Mutating a minibinder against HpnM

The surface that this 91-residue minibinder covered on its target, the hopanoid biosynthesis associated membrane protein HpnM from Acidithiobacillus, was made up of helices and neighboring strands and loops. It mixed hydrophobic side chains with polar and charged ones. All structures and changes in binding described here came from computation, and none was measured.

Target sequence: MIVRERYIKVIILTATCGLISLGSAGAWAAGLATQTSALSTNQVSTPEQVISDLNTALIQSMRTGPSGTYEQRFHILYPVIRSAFNFPLISQMTLGSGWNSLNISQQNQFVQVLTKYSAANYASHFDHYAGQKFTLSPPKMAAGGDVIITSVLISHDGAKNQFAYILRKSDGQWQILNVSTDGVSNMAIEKSEFTGALKKVGFDTLMEQLKAHTANLAQSHT

Starting binder sequence: MEYSEGDRYFGFGVQSFLDSPVVKEQLKEIEKLGDLDDEKLEELLEKFYEEFKKRNPDLSEEEAKERFEVHKPAYRAYWEKVKERRERERR

Predicted starting complex, target first:
């Protein structure tokens, strides 16, 4: 009982923010729209489908079980997480004004490192299946056209973990900007920590710390 | 040991925050409480804030308070999970 509650209670998602020039590739975007009619398979997922696909991947990660490896879980999760979250925008948001002090190479590095760190957190924690299931709420409209979806992870012993996702449509695709776990905003925590760390230790040291933490998650102690 | 958990300046995400060495020790203080009285939580949060200021001497009082207010919801969420777990265990 206590061991299973530990796994459930410590489920945490990282959210990221980044600045990629959204929609700046007008000819490229127009080309996608034209090819969409020709390919028709490039249908935009709904906000619900984005979260449903994430939940499916989380269950698949958990189902690797005790015999599965961190690398197997990361392989399952990384492509889904990279696609579901708008890491460029999240990276920008979590660094606040510090984002503008970075050159383009540094900005791209932060996005890549945070994306891997986020997937590593999921792969480290979504590692045990015991019959958990996700609910999925109807979408709720928020200001500015954002959408909120709540998903509850329900364990066999009745424990619940609530995930509230904020999604935004960017370049025709819905992506997650923030997750709140049991009322605690991931963006708020990360922004406080990343802006503080960037100011105190500088960009290069922050990158080293994120990479080191990612490596420690890969060396799972589960 | 390449890096101590106590030397890191980031606790990314709510999980990373709660898993940090300093916060882990603080969460153990919560787990040791017999009755989970909300007034006791507020006393612990004041203690944790004073500890946060000591670890971050470079922050102004305003900055320290602002950042710690961002942390409080994580401590409160943990507190509620402990209460819920204890209630389930009593059944």
């Amino acid at each position: 009982m206590i061991v299973r509650e530990r796994y459930i209670k410590v489920i945490i998602l990282t959210a990221t923010c980044g600045l990629i020039s959204l929609g700046s590739a007008g000819a490229w975007a127009a080309g996608l729209a034209t090819q969409t009619s020709a390919l028709s398979t490039n249908q935009v997922s709904t906000p619900e489908q984005v979260i449903s696909d994430l939940n499916t991947a989380l269950i698949q990660s958990m189902r690797t079980g005790p015999s599965g490896t961190y690398e197997q879980r990361f392989h399952i999760l990384y492509p889904v997480i990279r696609s579901a979250f708008n890491f460029p925008l999240i990276s920008q948001m979590t660094l606040g004004s510090g984002w503008n002090s970075l050159n383009i190479s540094q900005q791209n590095q932060f996005v890549q490192v945070l994306t891997k760190y986020s997937a590593a957190n999921y792969a480290s924690h979504f590692d045990h299946y015991a019959g958990q299931k996700f609910t999925l709420s109807p979408p709720k409209m928020a200001a500015g056209g954002d959408v909120i979806i709540t998903s509850v992870l329900i364990s066999h012993d009745g424990a619940k973990n609530q995930f509230a996702y904020i999604l935004r449509k960017s370049d025709g695709q819905w992506q997650i900007l923030n997750v709140s776990t049991d009322g605690v905003s991931n963006m708020a925590i990360e922004k406080s920590e990343f802006t503080g760390a960037l100011k105190k230790v500088g960009f290069d040291t922050l990158m080293e710390q994120l990479k080191a933490h990612t490596a420690n998650l890969a060396q799972s102690h589960t | 040991m390449e890096y101590s958990e106590g030397d890191r300046y980031f606790g990314f995400g709510v999980q990373s925050f709660l898993d940090s060495p300093v916060v882990k020790e603080q969460l153990k203080e919560i787990e040791k409480l017999g009755d989970l009285d909300d007034e006791k939580l507020e006393e612990l949060l004041e203690k944790f804030y004073e500890e946060f200021k000591k670890r971050n001497p470079d922050l102004s009082e305003e900055e320290a308070k602002e950042r710690f207010e961002v942390h409080k919801p994580a401590y409160r969420a943990y507190w509620e999970k402990v209460k819920e777990r204890r209630e389930r265990e009593r059944r």

The starting binder made contact mainly through its first and fourth helices. In helix 1, Val14 and Phe17 lay against target Ile189, Ser16 hydrogen-bonded to target Tyr117 and Asn121, and the backbones of Gly13 and Val14 bonded to target Glu190 and Asn186, respectively. Helix 4 contributed hydrophobic contact through Val70 and Pro73, and salt bridges through Glu63, Lys81 and Arg85. At each step a script mutated the incumbent, the best design so far, and the variant was compared with it. All mutations refer to the binder.

Step 1, A74G/R85K, was strongly disfavored by the calculation. In helix 4, Arg85 had formed a salt bridge with target Glu5. Lysine kept the charge but found no lasting partner, and the binder moved. Position 74 only grazed target Val184 before and after, though glycine may have destabilized the helix. The starting design remained the incumbent.

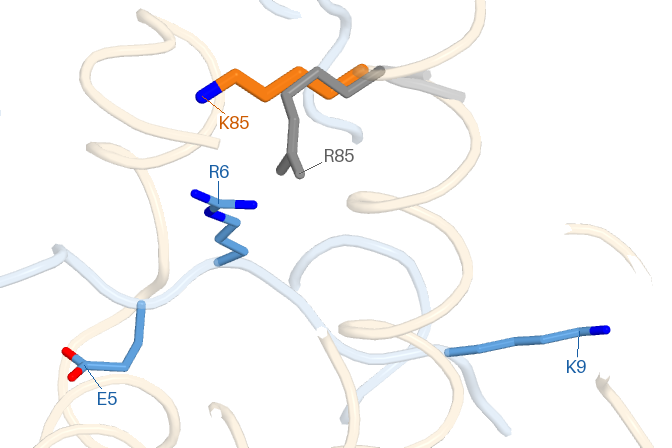
R85K near target Glu5, Arg6 and Lys9, with the old side chain in gray, the new one in orange and target residues in blue. The close-ups each come from a single predicted structure, whose polar contacts are dashed; the text goes by what most predictions agree on, which may be fewer bonds.

Step 2, E31T/R67F, was predicted to diminish binding sharply. Position 31 in helix 2 stayed clear of the target. Arg67 in helix 4 had brushed target Ser192, Glu193 and Gly196, whereas phenylalanine met target Tyr7 in an altered pose. The backbone hydrogen bonds of binder Gly13 and Val14 disappeared, perhaps a greater loss than the aromatic contact could offset.

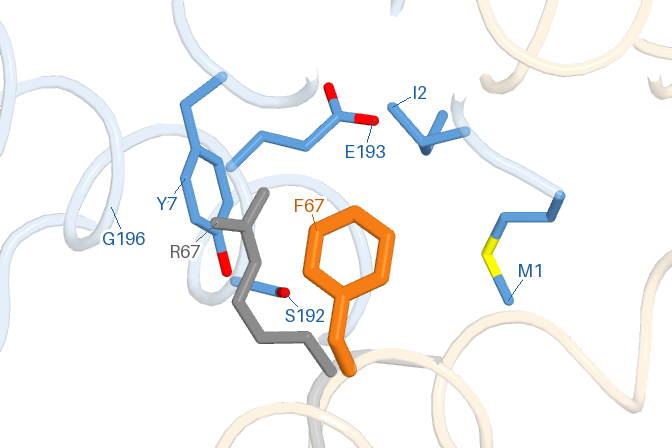
R67F with target Tyr7, Ser192, Glu193 and Gly196.

In step 3, the calculation disfavored Q15L/D58S. Gln15 had rested against target His125. With the binder repositioned, leucine lay against target Tyr117 and Glu190, and its backbone bonded to Tyr117. Binder Gly13 and Val14 again lost their backbone bonds, which may explain the cost. Loop position 58 had no stable contact in either form.

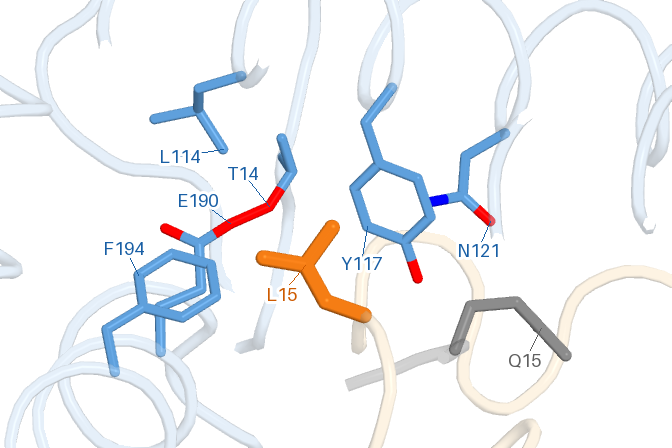
Q15L near target Tyr117, Asn121 and Glu190, with the old binder laid onto the new pose.

For step 4, G13L/D58N, the prediction was diminished binding. Leucine reached target Tyr122, Val179 and Asn186, but the backbone bond from position 13 to target Glu190 was gone, as was that from Val14 to target Asn186. A side chain here probably kept the helix from sitting as closely. Position 58 still did not engage the target.

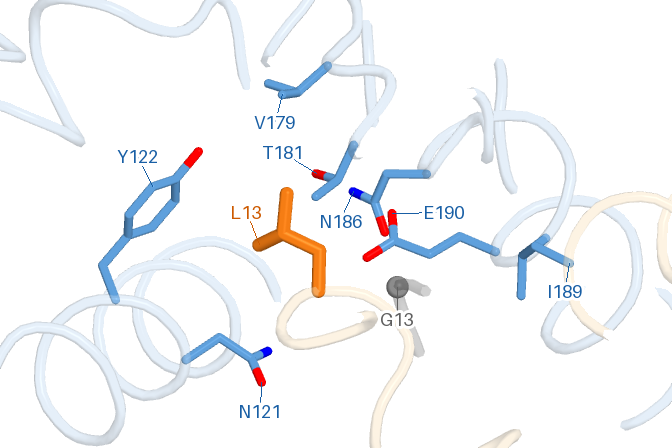
G13L among target Tyr122, Val179, Asn186 and Glu190.

The mutations of step 5, F10L/R85F, were disfavored by the calculation. Neither residue at loop position 10 held a contact. Phe85 exchanged the salt bridge with target Glu5 for nonpolar contact with target Val3 and Tyr7. The binder shifted and lost the backbone bonds of Gly13 and Val14, a plausible source of the penalty.

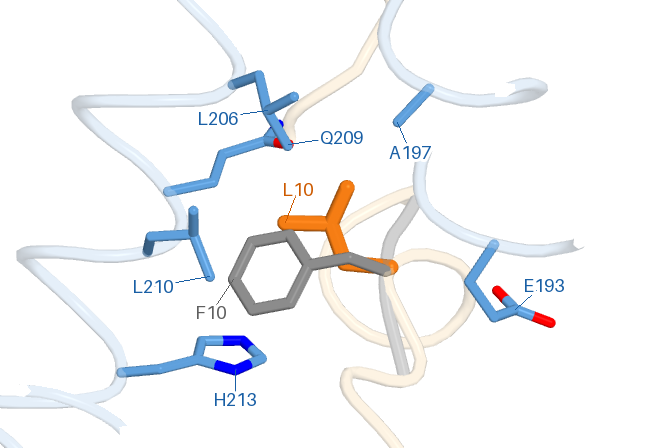
F10L with target Glu193, Leu206, Leu210 and His213.

Step 6 introduced G13F/R67Q, and predicted binding fell steeply. Phe13 touched target Tyr122, Val179, Thr181 and Asn186 but, like leucine, gave up the backbone bond to target Glu190. Binder Val14 lost its hold on target Val184 and Asn186, and Gln67 had no persistent partner. Bulk at position 13 again seemed to displace the helix, although losing Arg67 may also have mattered.

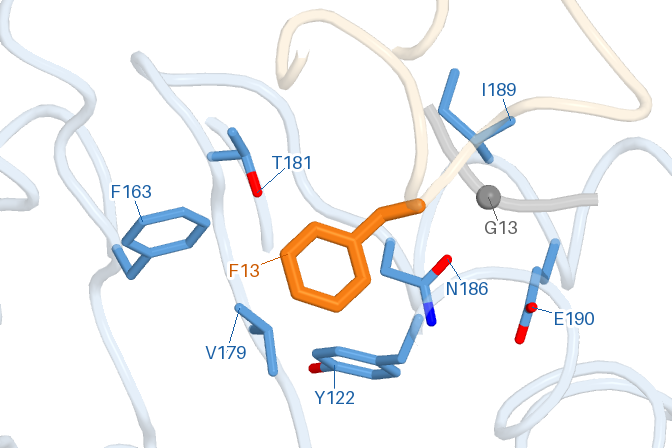
G13F among target Tyr122, Val179, Thr181 and Asn186.

Step 7, V70Y/K81L, left predicted binding essentially unchanged. Tyr70 kept valine's contacts with target Ala188 and Ser192, but not Ile189. Leu81 could form neither the salt bridge to target Asp182 nor the hydrogen bond to the target Lys160 backbone. The binder resettled, and new contacts from its Glu5 to target Asp157 and its Arg8 to target His128 may have compensated. The backbone bonds of Gly13 and Val14 were lost here too, so their loss did not always bring a penalty. The starting design was retained.

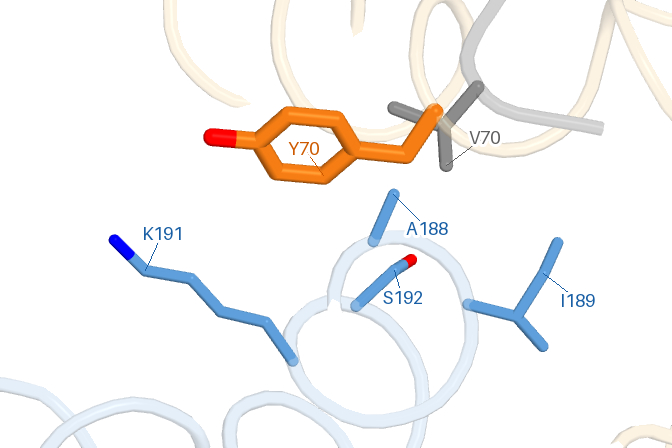
V70Y beside target Ala188, Ile189 and Ser192.

In step 8, F12S/H71Y was predicted to boost binding. Phe12 in helix 1 had only skimmed target Tyr117 and Glu190. In an adjusted pose, serine hydrogen-bonded to target Ser118 and Glu190, nestled against target Asn121, and bonded through its backbone to target Asn186. In helix 4, Tyr71 kept histidine's hydrogen bond to target Glu193, added one to target Ser192, and laid its ring against target Ile189. A small residue apparently fitted the polar hollow, while a larger one spanned more of the target helix, though their shares could not be separated. This variant became the incumbent.

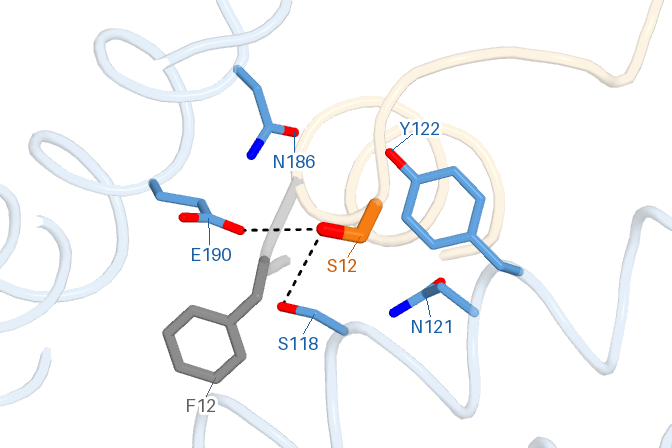
F12S among target Ser118, Asn121, Asn186 and Glu190, with the old binder laid onto the new pose.

Step 9, R55L/A74S, was heavily disfavored by the calculation. Position 55 in helix 3 remained at the fringe of target Lys200, and position 74 at the fringe of target Val184 and Ile189, so these contacts did not explain the result. The binder did move, losing contacts from its Phe10 and Gly11 to target Thr181 and from its Ser12 to target Ser118.

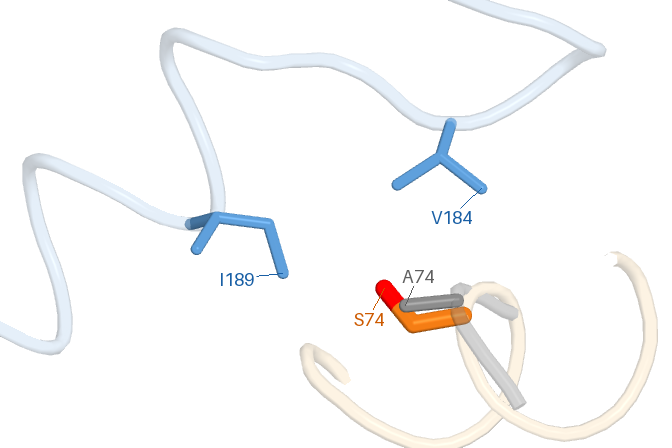
A74S near target Val184 and Ile189.

With V14L/R88H in step 10, binding was predicted to diminish. Leu14 kept contact with target Val184 and the backbone bond to target Asn186, but lost target Ile189, suggesting a poorer fit for the longer side chain. Arg88, late in helix 4, had formed a salt bridge with target Asp157 and lain along target Gly158 and Ala159. Histidine did neither. Binder Ser16 also lost its bond to target Asn121.

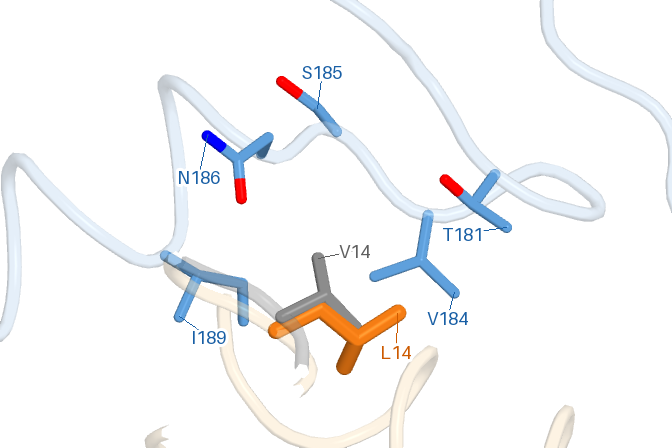
V14L with target Val184, Asn186 and Ile189.

Step 11, D19G/R88I, was about neutral in the calculation. Glycine removed the hydrogen bond from Asp19 to target His125. Ile88 gave up the salt bridge but stayed against target Asp157 and Ala159, while binder Tyr9 gained contact with target Phe163. Neither original charge appeared essential, and the step 8 design remained the incumbent.

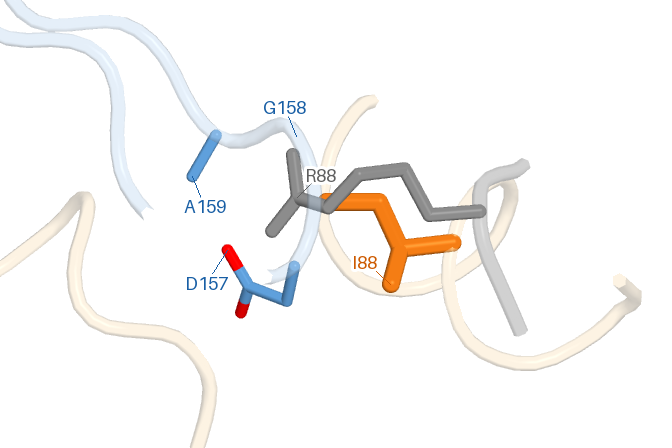
R88I beside target Asp157, Gly158 and Ala159.

The calculation favored step 12, F10W/S20Q. Phe10 had rested on target Thr181, whereas tryptophan made only light contact with target Tyr122, Thr181, Asp182 and Val184. At loop position 20, serine had no partner, but the longer glutamine hydrogen-bonded to target Glu193. The salt bridge from binder Glu63 to target Lys199 returned, while Asp19 lost its bond to target His125 and Arg88 its bridge to target Asp157. Glutamine's reach offered a likely explanation, but neither mutation was tested alone. Both were carried forward in the new incumbent.

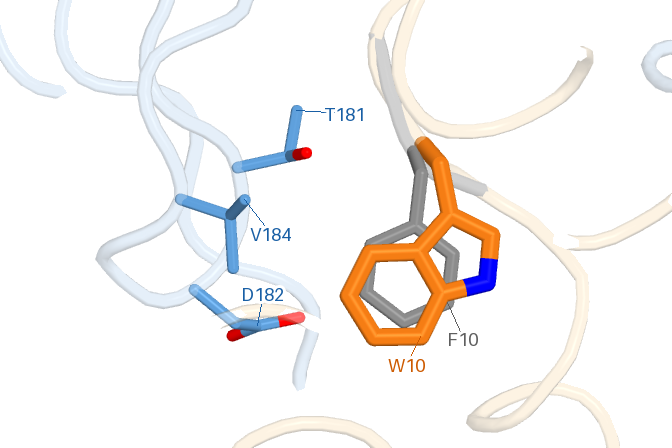
F10W near target Thr181, Asp182 and Val184.

Step 13, S12A/S16A, made no appreciable difference to predicted binding. Removing the hydroxyls ended the hydrogen bonds from Ser12 to target Ser118 and Glu190, and from Ser16 to target Tyr117, Asn121 and His213. Ala12 still fitted against target Tyr117, Ser118 and Asn121 and kept its backbone bond to target Asn186, while Ala16 touched target His213. Small size thus seemed more important than the hydroxyls. The incumbent kept its serines.

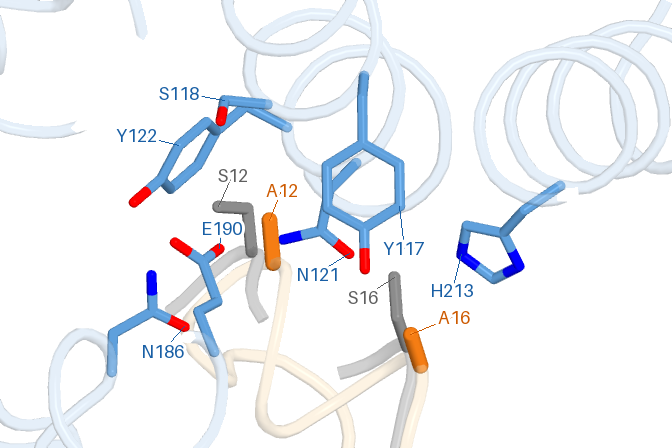
S12A and S16A with target Tyr117, Ser118, Asn121, Asn186, Glu190 and His213.

In step 14, G13Y/V70A was predicted to diminish binding greatly. Tyr13 reached target Leu114 and Tyr117 and hydrogen-bonded to target Ser118 and Glu190. However, its backbone bond to Glu190 was lost, and binder Ser12 lost its bond to Ser118, suggesting crowding. Ala70 scarcely reached target Ala188, Ile189 and Ser192, which valine had covered. Either mutation could have been responsible.

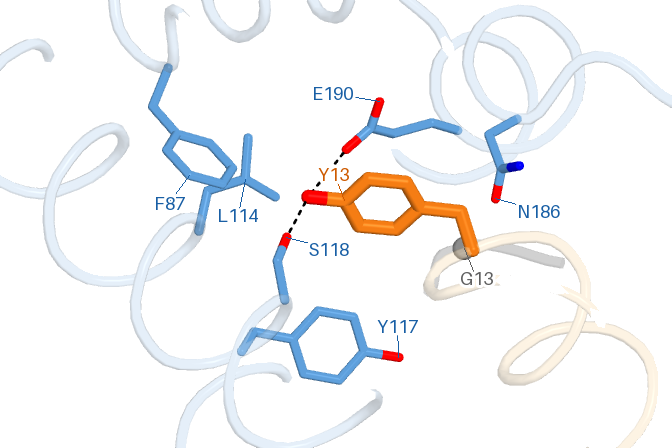
G13Y among target Leu114, Tyr117, Ser118 and Glu190.

Step 15, E5V/V14T, was neither favored nor disfavored by the calculation. Binder Glu5, in a loop, had hydrogen-bonded to target Gln132 and touched target Ser155, both of which valine only brushed. Thr14 lost target Ile189 but kept target Val184 and added a side-chain hydrogen bond to target Asn186. Its valine-like shape and added hydroxyl may have made the exchange an even one. The incumbent stood.

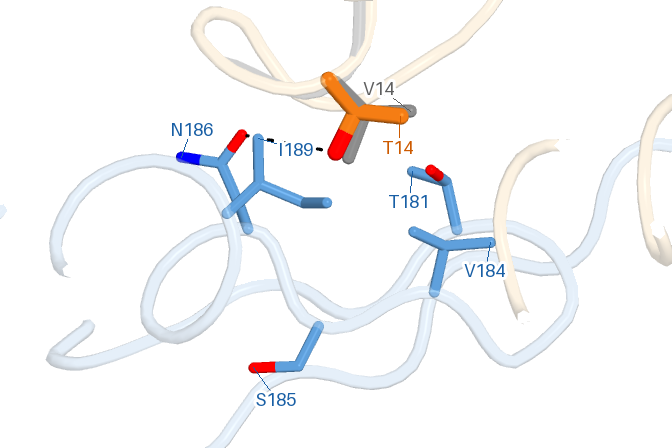
V14T with target Val184, Asn186 and Ile189.

Step 16, Q15H/A74F, brought a large predicted drop in binding. His15 left target His125 for target Leu217 and, like leucine earlier, bonded through its backbone to target Tyr117. Phe74 pressed against target Val184, which alanine had only grazed, while binder Val14 lost that contact and Gly11 lost its backbone bond to target Thr181. The ring may have crowded its neighbors, though the effects of the two mutations were not separable.

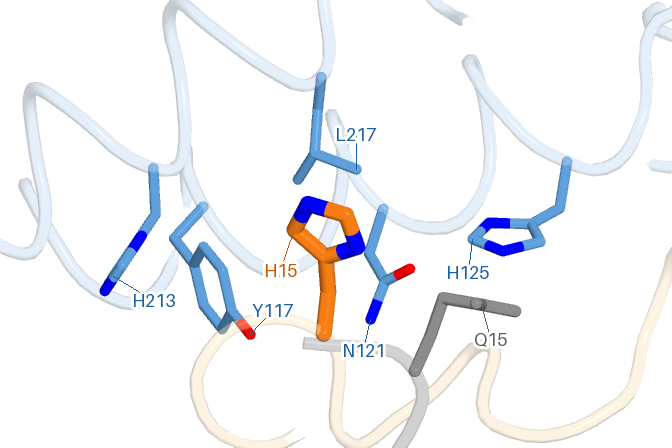
Q15H among target Tyr117, His125 and Leu217.

The best design overall was that of step 12, carrying F10W/F12S/S20Q/H71Y. The calculation favored it strongly over the start and modelled its interface with confidence.

Final binder sequence: MEYSEGDRYWGSGVQSFLDQPVVKEQLKEIEKLGDLDDEKLEELLEKFYEEFKKRNPDLSEEEAKERFEVYKPAYRAYWEKVKERRERERR

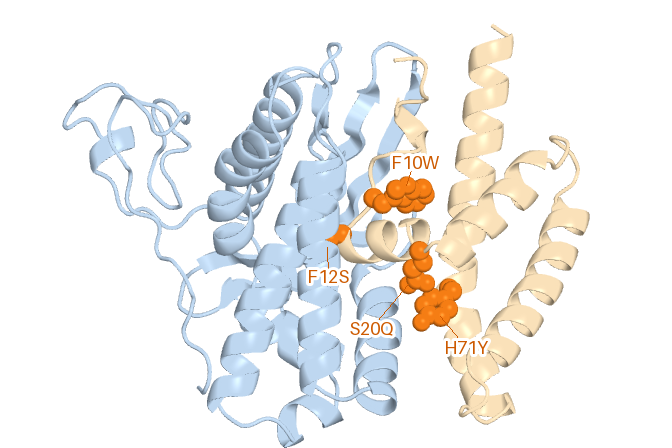
The final complex, with the target in pale blue, the binder in pale orange and the side chains that differ from the start as orange spheres.

Taken together, the predictions favored a binder whose first helix sat close to target Ser118, Asn121, Asn186 and Glu190. That meant glycine at binder position 13, with its backbone free to bond, and small residues, serine or alanine, at 12 and 16. Position 14 suited a compact branched residue, valine or threonine, against target Val184. Along the target helix bearing Ile189, Ser192 and Glu193, the favored design placed Phe17 and Val70 for hydrophobic contact, Tyr71 for both ring contact and hydrogen bonding, and Gln20 to reach Glu193. Its loop held Tyr9 against target Met62, Phe126 and Leu153, with Trp10 alongside. Outlying charges at binder positions 5, 19, 81 and 88 could be replaced in some combinations at no predicted cost.

The predictions argued most consistently against bulk at position 13, even when it added contacts, and against replacing Ala74 with glycine, serine or phenylalanine. Variants that replaced Gln15, Arg67 or Arg85 were also disfavored. Because every mutation came with a partner, these were patterns across variants rather than isolated effects.